# Side-chain swaps in a minibinder designed against kynurenine formamidase

Target, bacterial kynurenine formamidase: MPGIFDVSMFLSENTPVYPGDPELKIEKVKTISKDGYELSKLSMGVHTGTHIDAPAHLFSDKTNVNELDLKILIGKTIVLEFPNTDYISATDLKSLDFSNYSRVLFKTNNSGLMTMERFSEDYVYLDESAAEYLVKEDIRLVGFDYYSLDKYNSDMPVHKRLLENDVIIIEGLNLSDIDPGEYELIALPINIKAEAAPIRVILRQYLRGEIPE

Starting minibinder: SRSDELSSGMSSFMLIIKGQKLLREAVADGDSRAEMDQLIQDVLDLARAKGDERAAAAFQRYANAVYESLQ

This is the structural model for those sequences.
Amino acid sequence: MPGIFDVSMFLSENTPVYPGDPELKIEKVKTISKDGYELSKLSMGVHTGTHIDAPAHLFSDKTNVNELDLKILIGKTIVLEFPNTDYISATDLKSLDFSNYSRVLFKTNNSGLMTMERFSEDYVYLDESAAEYLVKEDIRLVGFDYYSLDKYNSDMPVHKRLLENDVIIIEGLNLSDIDPGEYELIALPINIKAEAAPIRVILRQYLRGEIPE
Amino acid sequence: SRSDELSSGMSSFMLIIKGQKLLREAVADGDSRAEMDQLIQDVLDLARAKGDERAAAAFQRYANAVYESLQ
Repeated sequence: MPGIFDVSMFLSENTPVYPGDPELKIEKVKTISKDGYELSKLSMGVHTGTHIDAPAHLFSDKTNVNELDLKILIGKTIVLEFPNTDYISATDLKSLDFSNYSRVLFKTNNSGLMTMERFSEDYVYLDESAAEYLVKEDIRLVGFDYYSLDKYNSDMPVHKRLLENDVIIIEGLNLSDIDPGEYELIALPINIKAEAAPIRVILRQYLRGEIPE
Repeated sequence: SRSDELSSGMSSFMLIIKGQKLLREAVADGDSRAEMDQLIQDVLDLARAKGDERAAAAFQRYANAVYESLQ
């Protein structure tokens, strides 16, 4: 069987959020013991846990999640590993050949932080030079293993550079069990008219044959 | 030979990517176990020459998974 990896966070009321973001709440409205069936209400920020940012996050006249091109959300990706850096710059990316890839996922030491019950301000981030390089290389999707790919408490320069060029952002990946290499990404958000949405992200490892573009 | 597509100038990550593709091609083309073993060793040797034991271990795990899938 080809390997199938769920790289999504488990969501609960204990899931950390970026400071200032709405907290996740799960309310049981009906129970089997009282009502004969289970019914729950979920309330959450759309940037909670494993989520996707659409360009509308920063550019009001651009696409929302419901308008994202599904052909970008399903297909071949690379997973890059940066285990010994405080941030990722264009210098770190220049030795790589992106000519055959539209999607890139960044595995860093942040994946160890993704199991913690509190938000950490000292996470690995991309700098603006890395974002500029990825745009230059025609990357259409960037995935990251923390709740933000921008330096904590910045003016979001990496988000801005990527989203103004219609590059899709996935954040909150748990890549701790994922080796660097090629995979098929399957990244399907709920179909909602909003600037971001929770998403379930699957990576498929191919041991033979070609990975779908 | 498939190893001709590998070079000491490739980053550790590019060695993993290229090695994975070459190994999948070798499986599809029916290469012998000896030929696949040599390809794997060539990838590992190049990664280790860069001092990148993490990359070498990651590629070894991939190669092990490929071989298990052939049993």

All structures and binding effects described here were computed, and confirming them would take experiments.

## p.Lys21Arg

Incorporating p.Lys21Arg into the starting design left predicted affinity about the same. In binder helix 1, Lys21 had formed a salt bridge with target Glu182 and a hydrogen bond with Tyr101, but lay near the like-charged Lys76. Arginine only grazed target Asn100 and Glu182, so the lost bonds may have been offset by reduced repulsion. The starting sequence remained the working design.

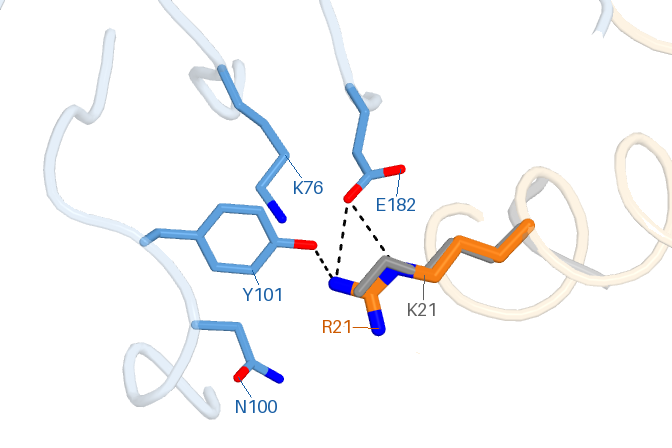
The p.Lys21Arg swap near target Lys76, Asn100, Tyr101 and Glu182, with the old side chain in gray, the new in orange and target residues in blue. Here and below, any dashes link polar atoms that lie close in one sampled model; only those that persist from model to model count as bonds in the text.

## p.Phe13Trp, p.Ile16Ser and p.Tyr62Ile

Predicted affinity for the variant with p.Phe13Trp, p.Ile16Ser and p.Tyr62Ile fell sharply. Binder Phe13 had rested against target Ile78, Val79, Leu80, Leu96 and Pro180, whereas the larger tryptophan met only Glu81 and Pro180. Serine lost the contact of binder Ile16 with target Pro180. In helix 3, isoleucine gave up Tyr62's hydrogen bond to the target Tyr206 backbone and its packing against Leu207. Any of these losses could have contributed, and none of the swaps was kept.

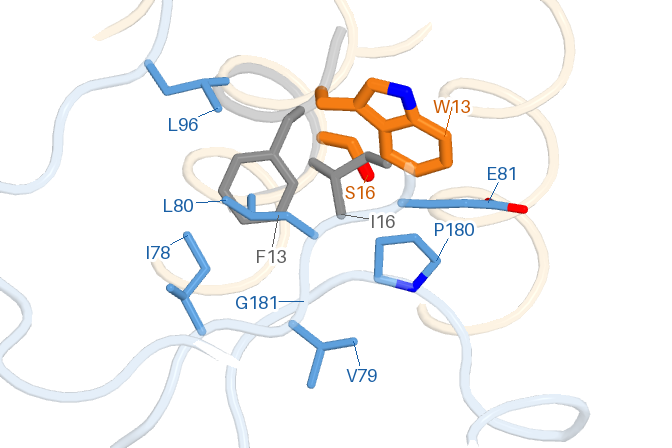
The p.Phe13Trp and p.Ile16Ser swaps near target Leu80, Glu81, Leu96 and Pro180.

## p.Arg24Lys, p.Tyr62Trp and p.Val66Ala

Given p.Arg24Lys, p.Tyr62Trp and p.Val66Ala, the model expected greatly diminished binding. In helix 1, lysine retained Arg24's salt bridge with target Glu182, but lost the hydrogen bond to the Gly209 backbone and the packing against Tyr206 and Arg208. Binder Trp62 no longer bonded to target Tyr206, although it and Ala66 still touched Leu207. A looser hold on this target loop was a plausible cause, and the variant was discarded.

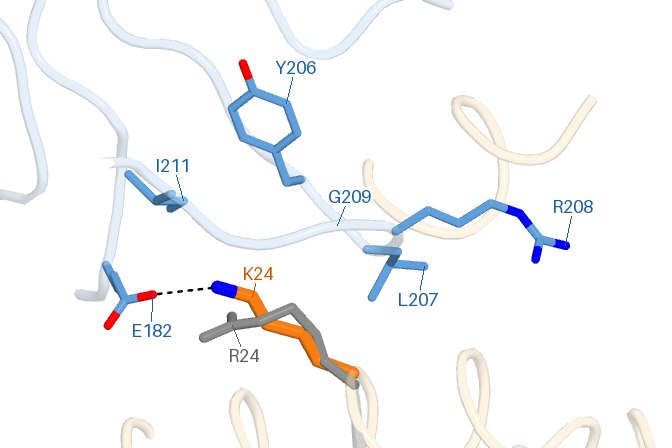
The p.Arg24Lys swap beside target Glu182 and Tyr206 to Gly209.

## p.Phe13His, p.Ile17Gln and p.Ala65Leu

Incorporating p.Phe13His, p.Ile17Gln and p.Ala65Leu reduced predicted affinity. Binder His13 covered less hydrophobic surface than phenylalanine but hydrogen-bonded to the target Glu81 backbone. Binder Gln17 lost isoleucine's contact with target Gly181 while reaching Ile78 and bonding to Tyr101, and Leu65 touched target Leu207 as alanine had. These contacts did not clearly explain the decline, and the working design was unchanged.

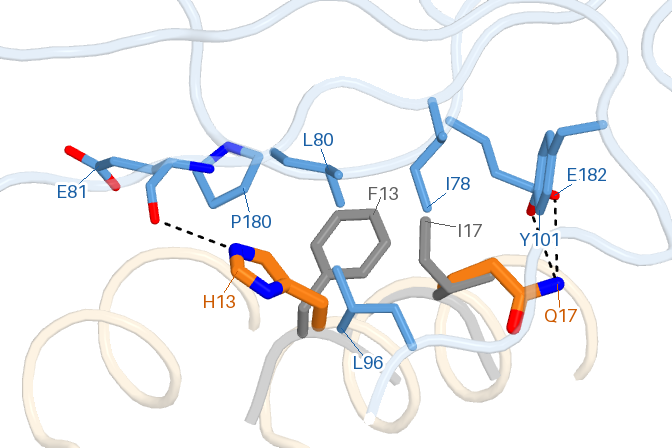
The p.Phe13His and p.Ile17Gln swaps near target Ile78, Glu81, Tyr101 and Glu182.

## p.Ile16Phe, p.Arg54Ile and p.Ser69Tyr

Predicted affinity for the p.Ile16Phe, p.Arg54Ile and p.Ser69Tyr variant dropped steeply, and the binder could not be placed reliably. Isoleucine could not replace the salt bridge between binder Arg54, in helix 3, and target Glu81. The aromatic rings added bulk where binder Ile16 had met target Pro180 and Ser69 had hydrogen-bonded to target Arg208. The cause remained unresolved, and the swaps were dropped.

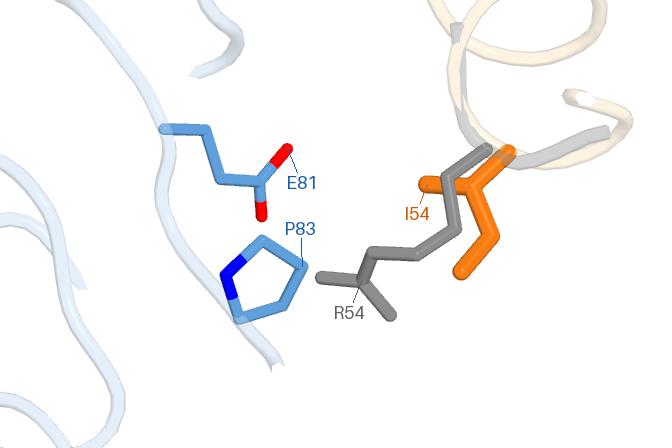
The p.Arg54Ile swap, laid onto the working design's pose, near target Glu81 and Pro83.

## p.Ile16Tyr

Given p.Ile16Tyr alone, the model expected much weaker binding. Tyrosine kept isoleucine's contact with target Pro180, bonded to its backbone and reached Gly181. Elsewhere, however, binder Met14, Arg54 and Ala58 lost contact with target Asp97, Pro83 and Pro180, respectively. The larger ring may have shifted how both helices sat, and Ile16 was retained.

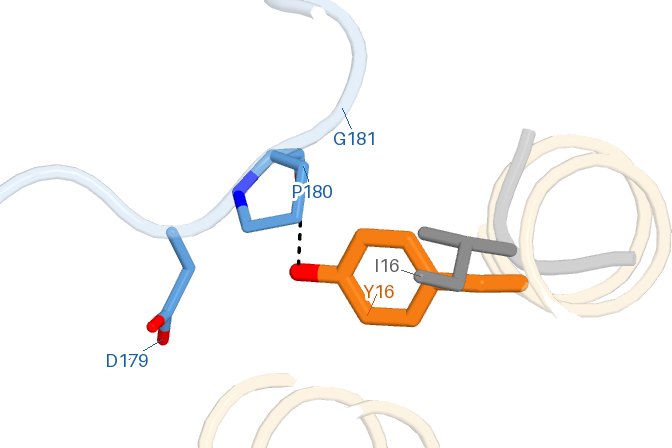
The p.Ile16Tyr swap beside target Asp179, Pro180 and Gly181.

## p.Arg24Lys

Incorporating p.Arg24Lys by itself greatly reduced predicted affinity and left no dependable pose. Because the charge was conserved, arginine's reach and broad guanidinium group probably mattered, allowing it to engage target Glu182 and the Gly209 backbone together. This swap could have accounted for the earlier decline in combination, and Arg24 stayed.

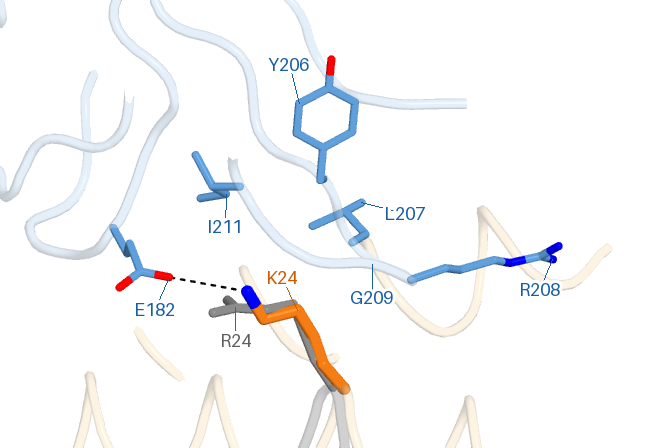
The p.Arg24Lys swap near target Glu182, Leu207, Arg208 and Gly209.

## p.Phe13Ile, p.Lys21Arg and p.Ala34Glu

Predicted affinity for the variant with p.Phe13Ile, p.Lys21Arg and p.Ala34Glu went up. Binder Ile13 retained only Leu96 from phenylalanine's target contacts, while binder Ile17 gained packing against target Ile78 and Tyr101. Binder Arg21 again made only glancing contact, and position 34, in helix 2, had no stable target contact before or after. A smaller residue 13 may have let helix 1 settle better, but no single swap could be credited. The variant became the working design.

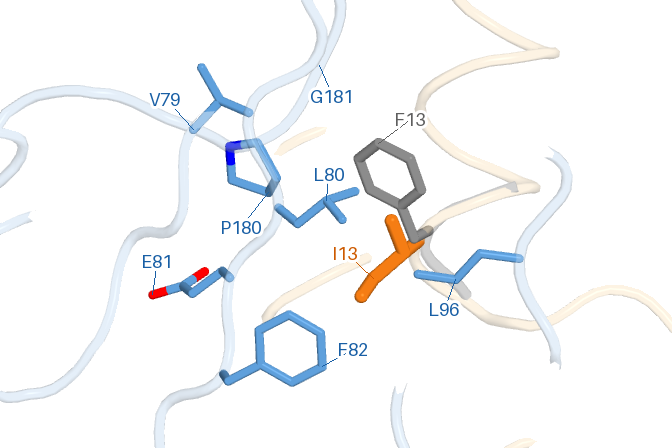
The p.Phe13Ile swap near target Val79, Leu80, Leu96 and Pro180.

## p.Ile13Asn

Given p.Ile13Asn, the model expected improved binding. Isoleucine had touched target Leu96, whereas asparagine lay against Leu80 and hydrogen-bonded to the Glu81 backbone. The short amide appeared well suited to this polar strand edge. Histidine had made a comparable bond in a poorer variant, so the bond did not guarantee a gain. Asn13 entered the working design.

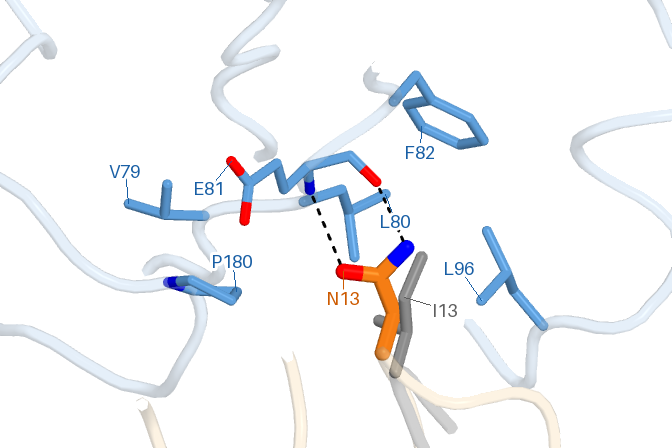
The p.Ile13Asn swap beside target Leu80, Glu81 and Leu96.

## p.Ile17Phe, p.Gln20Arg and p.Leu70Asp

Incorporating p.Ile17Phe, p.Gln20Arg and p.Leu70Asp lowered predicted affinity substantially. Binder Ile17 had fitted against target Ile78, Tyr101, Gly181 and Glu182, but phenylalanine made only faint contact. Binder Arg20 exchanged glutamine's hydrogen bond to the target Glu182 backbone for bonds to Pro180, Tyr183 and Gln205, and Asp70 formed a salt bridge with target Arg208. The new polar contacts may not have repaid the lost packing, and the swaps were set aside.

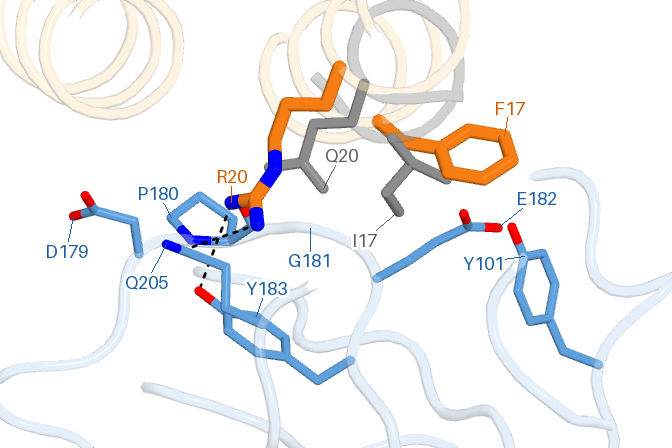
The p.Ile17Phe and p.Gln20Arg swaps near target Tyr101, Pro180, Glu182, Tyr183 and Gln205.

## p.Arg21Tyr

Predicted affinity for the p.Arg21Tyr variant stayed about the same. In the working design, Arg21 now formed a salt bridge with target Glu182 while lying near Lys76. Tyrosine removed both attraction and repulsion and merely brushed Glu182, again suggesting that these effects roughly cancelled. Arg21 was kept.

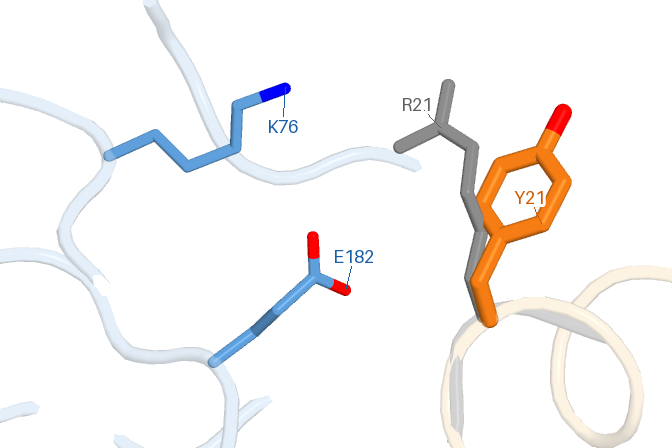
The p.Arg21Tyr swap near target Lys76 and Glu182.

## p.Leu70Glu

Given p.Leu70Glu, the model expected essentially unaltered binding. Leu70, at the end of binder helix 3, had scarcely reached target Arg208. Glutamate formed a salt bridge with it, but binder Ser69 lost its hydrogen bonds to the same arginine. One interaction appeared to replace another, and the swap was not adopted.

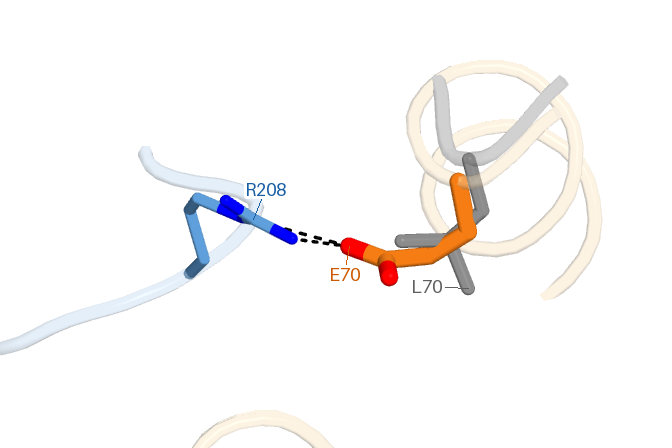
The p.Leu70Glu swap beside target Arg208.

## p.Met14His, p.Arg61Asn and p.Tyr62His

Incorporating p.Met14His, p.Arg61Asn and p.Tyr62His weakened predicted binding. Binder His14 kept methionine's contact with target Leu96 and added a hydrogen bond to the Ser95 backbone. Binder Asn61 replaced a salt bridge to target Asp179 with a hydrogen bond, while His62 only skimmed the target residues that tyrosine had held, Gln205 to Leu207. The losses along helix 3 may have outweighed the gain on helix 1, and the working design stood.

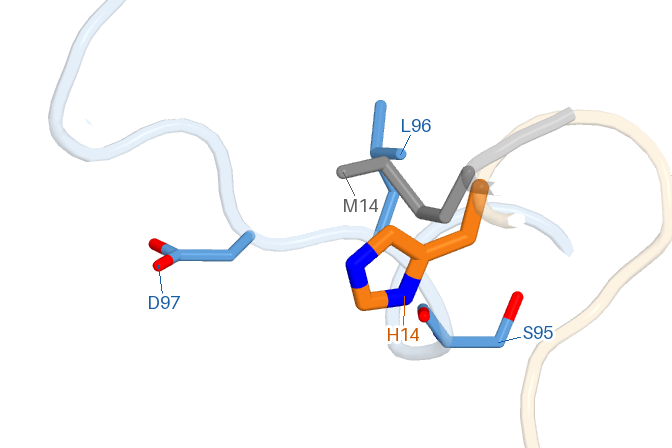
The p.Met14His swap near target Ser95, Leu96 and Asp97.

## p.Leu70Phe

Predicted affinity for the p.Leu70Phe variant was little changed. The ring lay against target Arg208, which leucine had only grazed. Such contact can be favorable, but it seemed to add little at this peripheral site, and Leu70 remained.

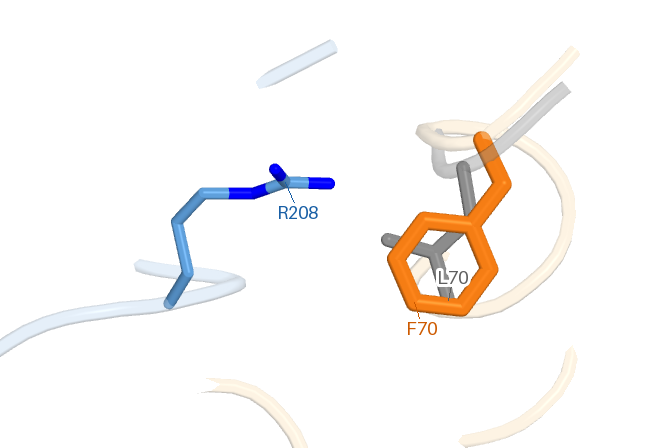
The p.Leu70Phe swap beside target Arg208.

## p.Arg61Leu, p.Tyr62Arg and p.Ala65Val

Given p.Arg61Leu, p.Tyr62Arg and p.Ala65Val, the model expected severely diminished binding. Binder Leu61 lost the salt bridge to target Asp179. Binder Arg62 bonded to target Tyr183 but gave up tyrosine's contacts with Tyr206 and Leu207. Binder Val65 still touched target Leu207, while Ser69 lost its bonds to Arg208. Helix 3 thus appeared less well anchored, and the variant was discarded.

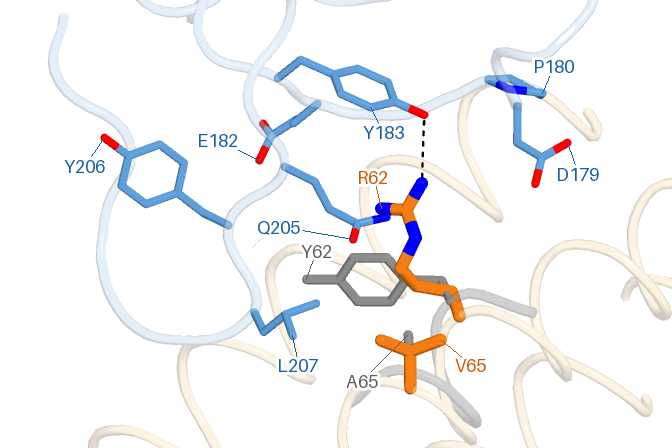
The p.Tyr62Arg and p.Ala65Val swaps near target Tyr183, Gln205, Tyr206 and Leu207.

## p.Ile17Glu, p.Arg24Leu and p.Arg61Phe

Incorporating p.Ile17Glu, p.Arg24Leu and p.Arg61Phe cut predicted affinity sharply, and the model found no convincing binding arrangement. The swaps removed the binder arginines paired with target Glu182 and Asp179, and put an acid where isoleucine had packed beside Glu182. Poor charge complementarity was a likely factor, though the effects could not be separated. None was carried forward.

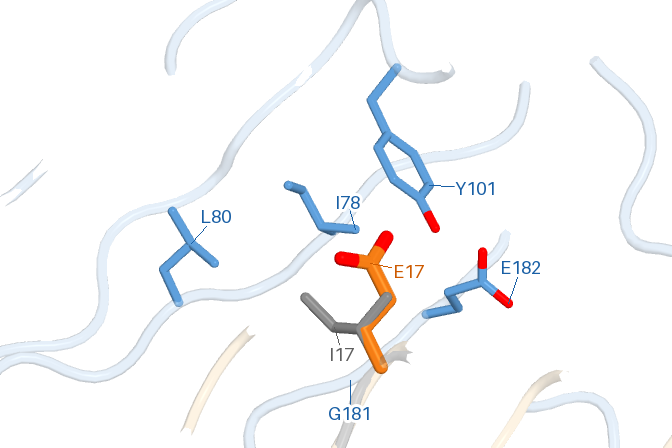
The p.Ile17Glu swap, laid onto the working design's pose, near target Ile78, Tyr101 and Glu182.

## p.Leu70Gln

Predicted affinity for the p.Leu70Gln variant held roughly level. Glutamine gave up leucine's faint contact with target Arg208, and binder Ser69 lost its hydrogen bonds to that residue. This suggested that the helix tip contributed little, even through Ser69. The working design kept Leu70.

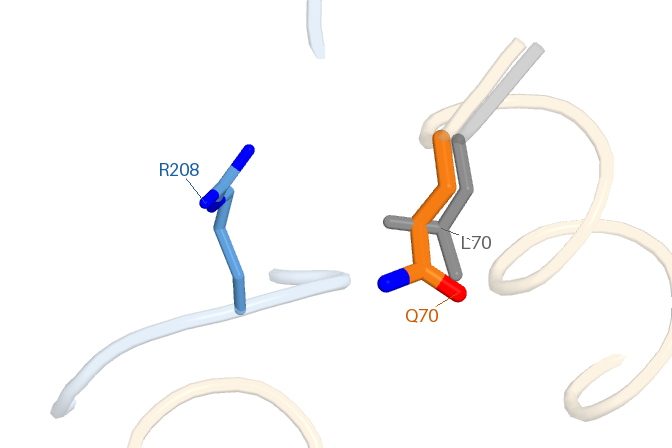
The p.Leu70Gln swap near target Arg208.

## p.Arg24Trp, p.Ala58Val and p.Leu70Gln

Given p.Arg24Trp, p.Ala58Val and p.Leu70Gln, the model expected far weaker binding. Binder Trp24 rested against target Arg208, Gly209 and Glu210 but lost arginine's salt bridge and backbone hydrogen bond. Binder Tyr62 also lost its bond to target Tyr206. Binder Val58 added target Pro180 to alanine's contact with Asp179, and Gln70, neutral on its own, stayed clear of the target. Losing Arg24 was the likeliest cause, although this was not isolated, and the swaps were dropped.

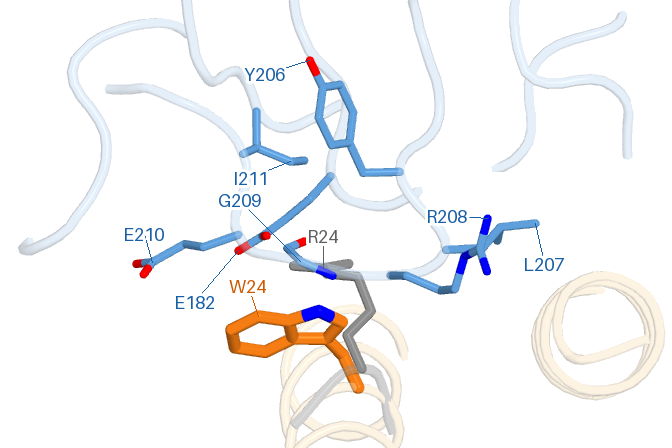
The p.Arg24Trp swap near target Glu182 and Tyr206 to Ile211.

## The resulting design and the target's preferences

The best design carried p.Phe13Asn, p.Lys21Arg and p.Ala34Glu. Its predicted binding was far better than that of the starting design, and its interface was modelled with confidence.

Final minibinder: SRSDELSSGMSSNMLIIKGQRLLREAVADGDSREEMDQLIQDVLDLARAKGDERAAAAFQRYANAVYESLQ

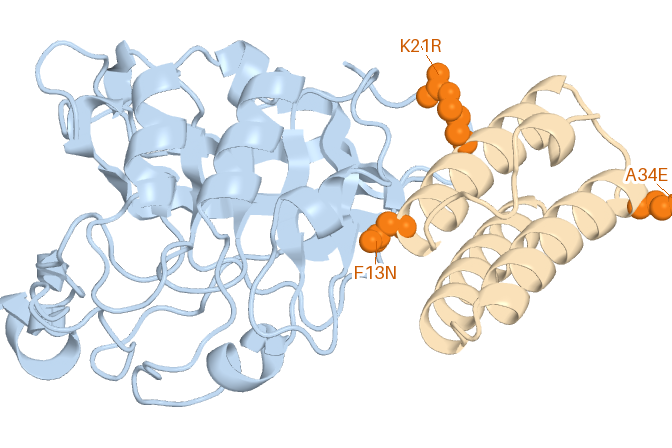
The final complex, with the target in pale blue, the binder in pale orange and side chains that differ from the start as orange spheres.

On binder helix 1, the predictions favored a small polar asparagine at position 13, bonded to the target Glu81 backbone. They also favored compact hydrophobic side chains at 16 and 17, with Ile16 against target Pro180 and Ile17 between Ile78, Tyr101 and Glu182. Binder Arg24, linking target Glu182 to the Tyr206 to Gly209 loop, could not be replaced even by lysine.

On helix 3, the favored designs paired binder Arg54 and Arg61 with target Glu81 and Asp179. Binder Tyr62 supplied both packing against target Leu207 and a hydrogen bond to the Tyr206 backbone. Support for these residues, and for Ile17, came only from combined swaps. Binder positions 21 and 70 tolerated varied chemistry without predicted benefit.

The predictions argued against aromatic bulk at binder position 16 and probably 17, against removing the arginines at 24, 54 and 61, and against replacing Tyr62. New hydrogen bonds or salt bridges offered little predicted benefit in variants that gave up these anchors.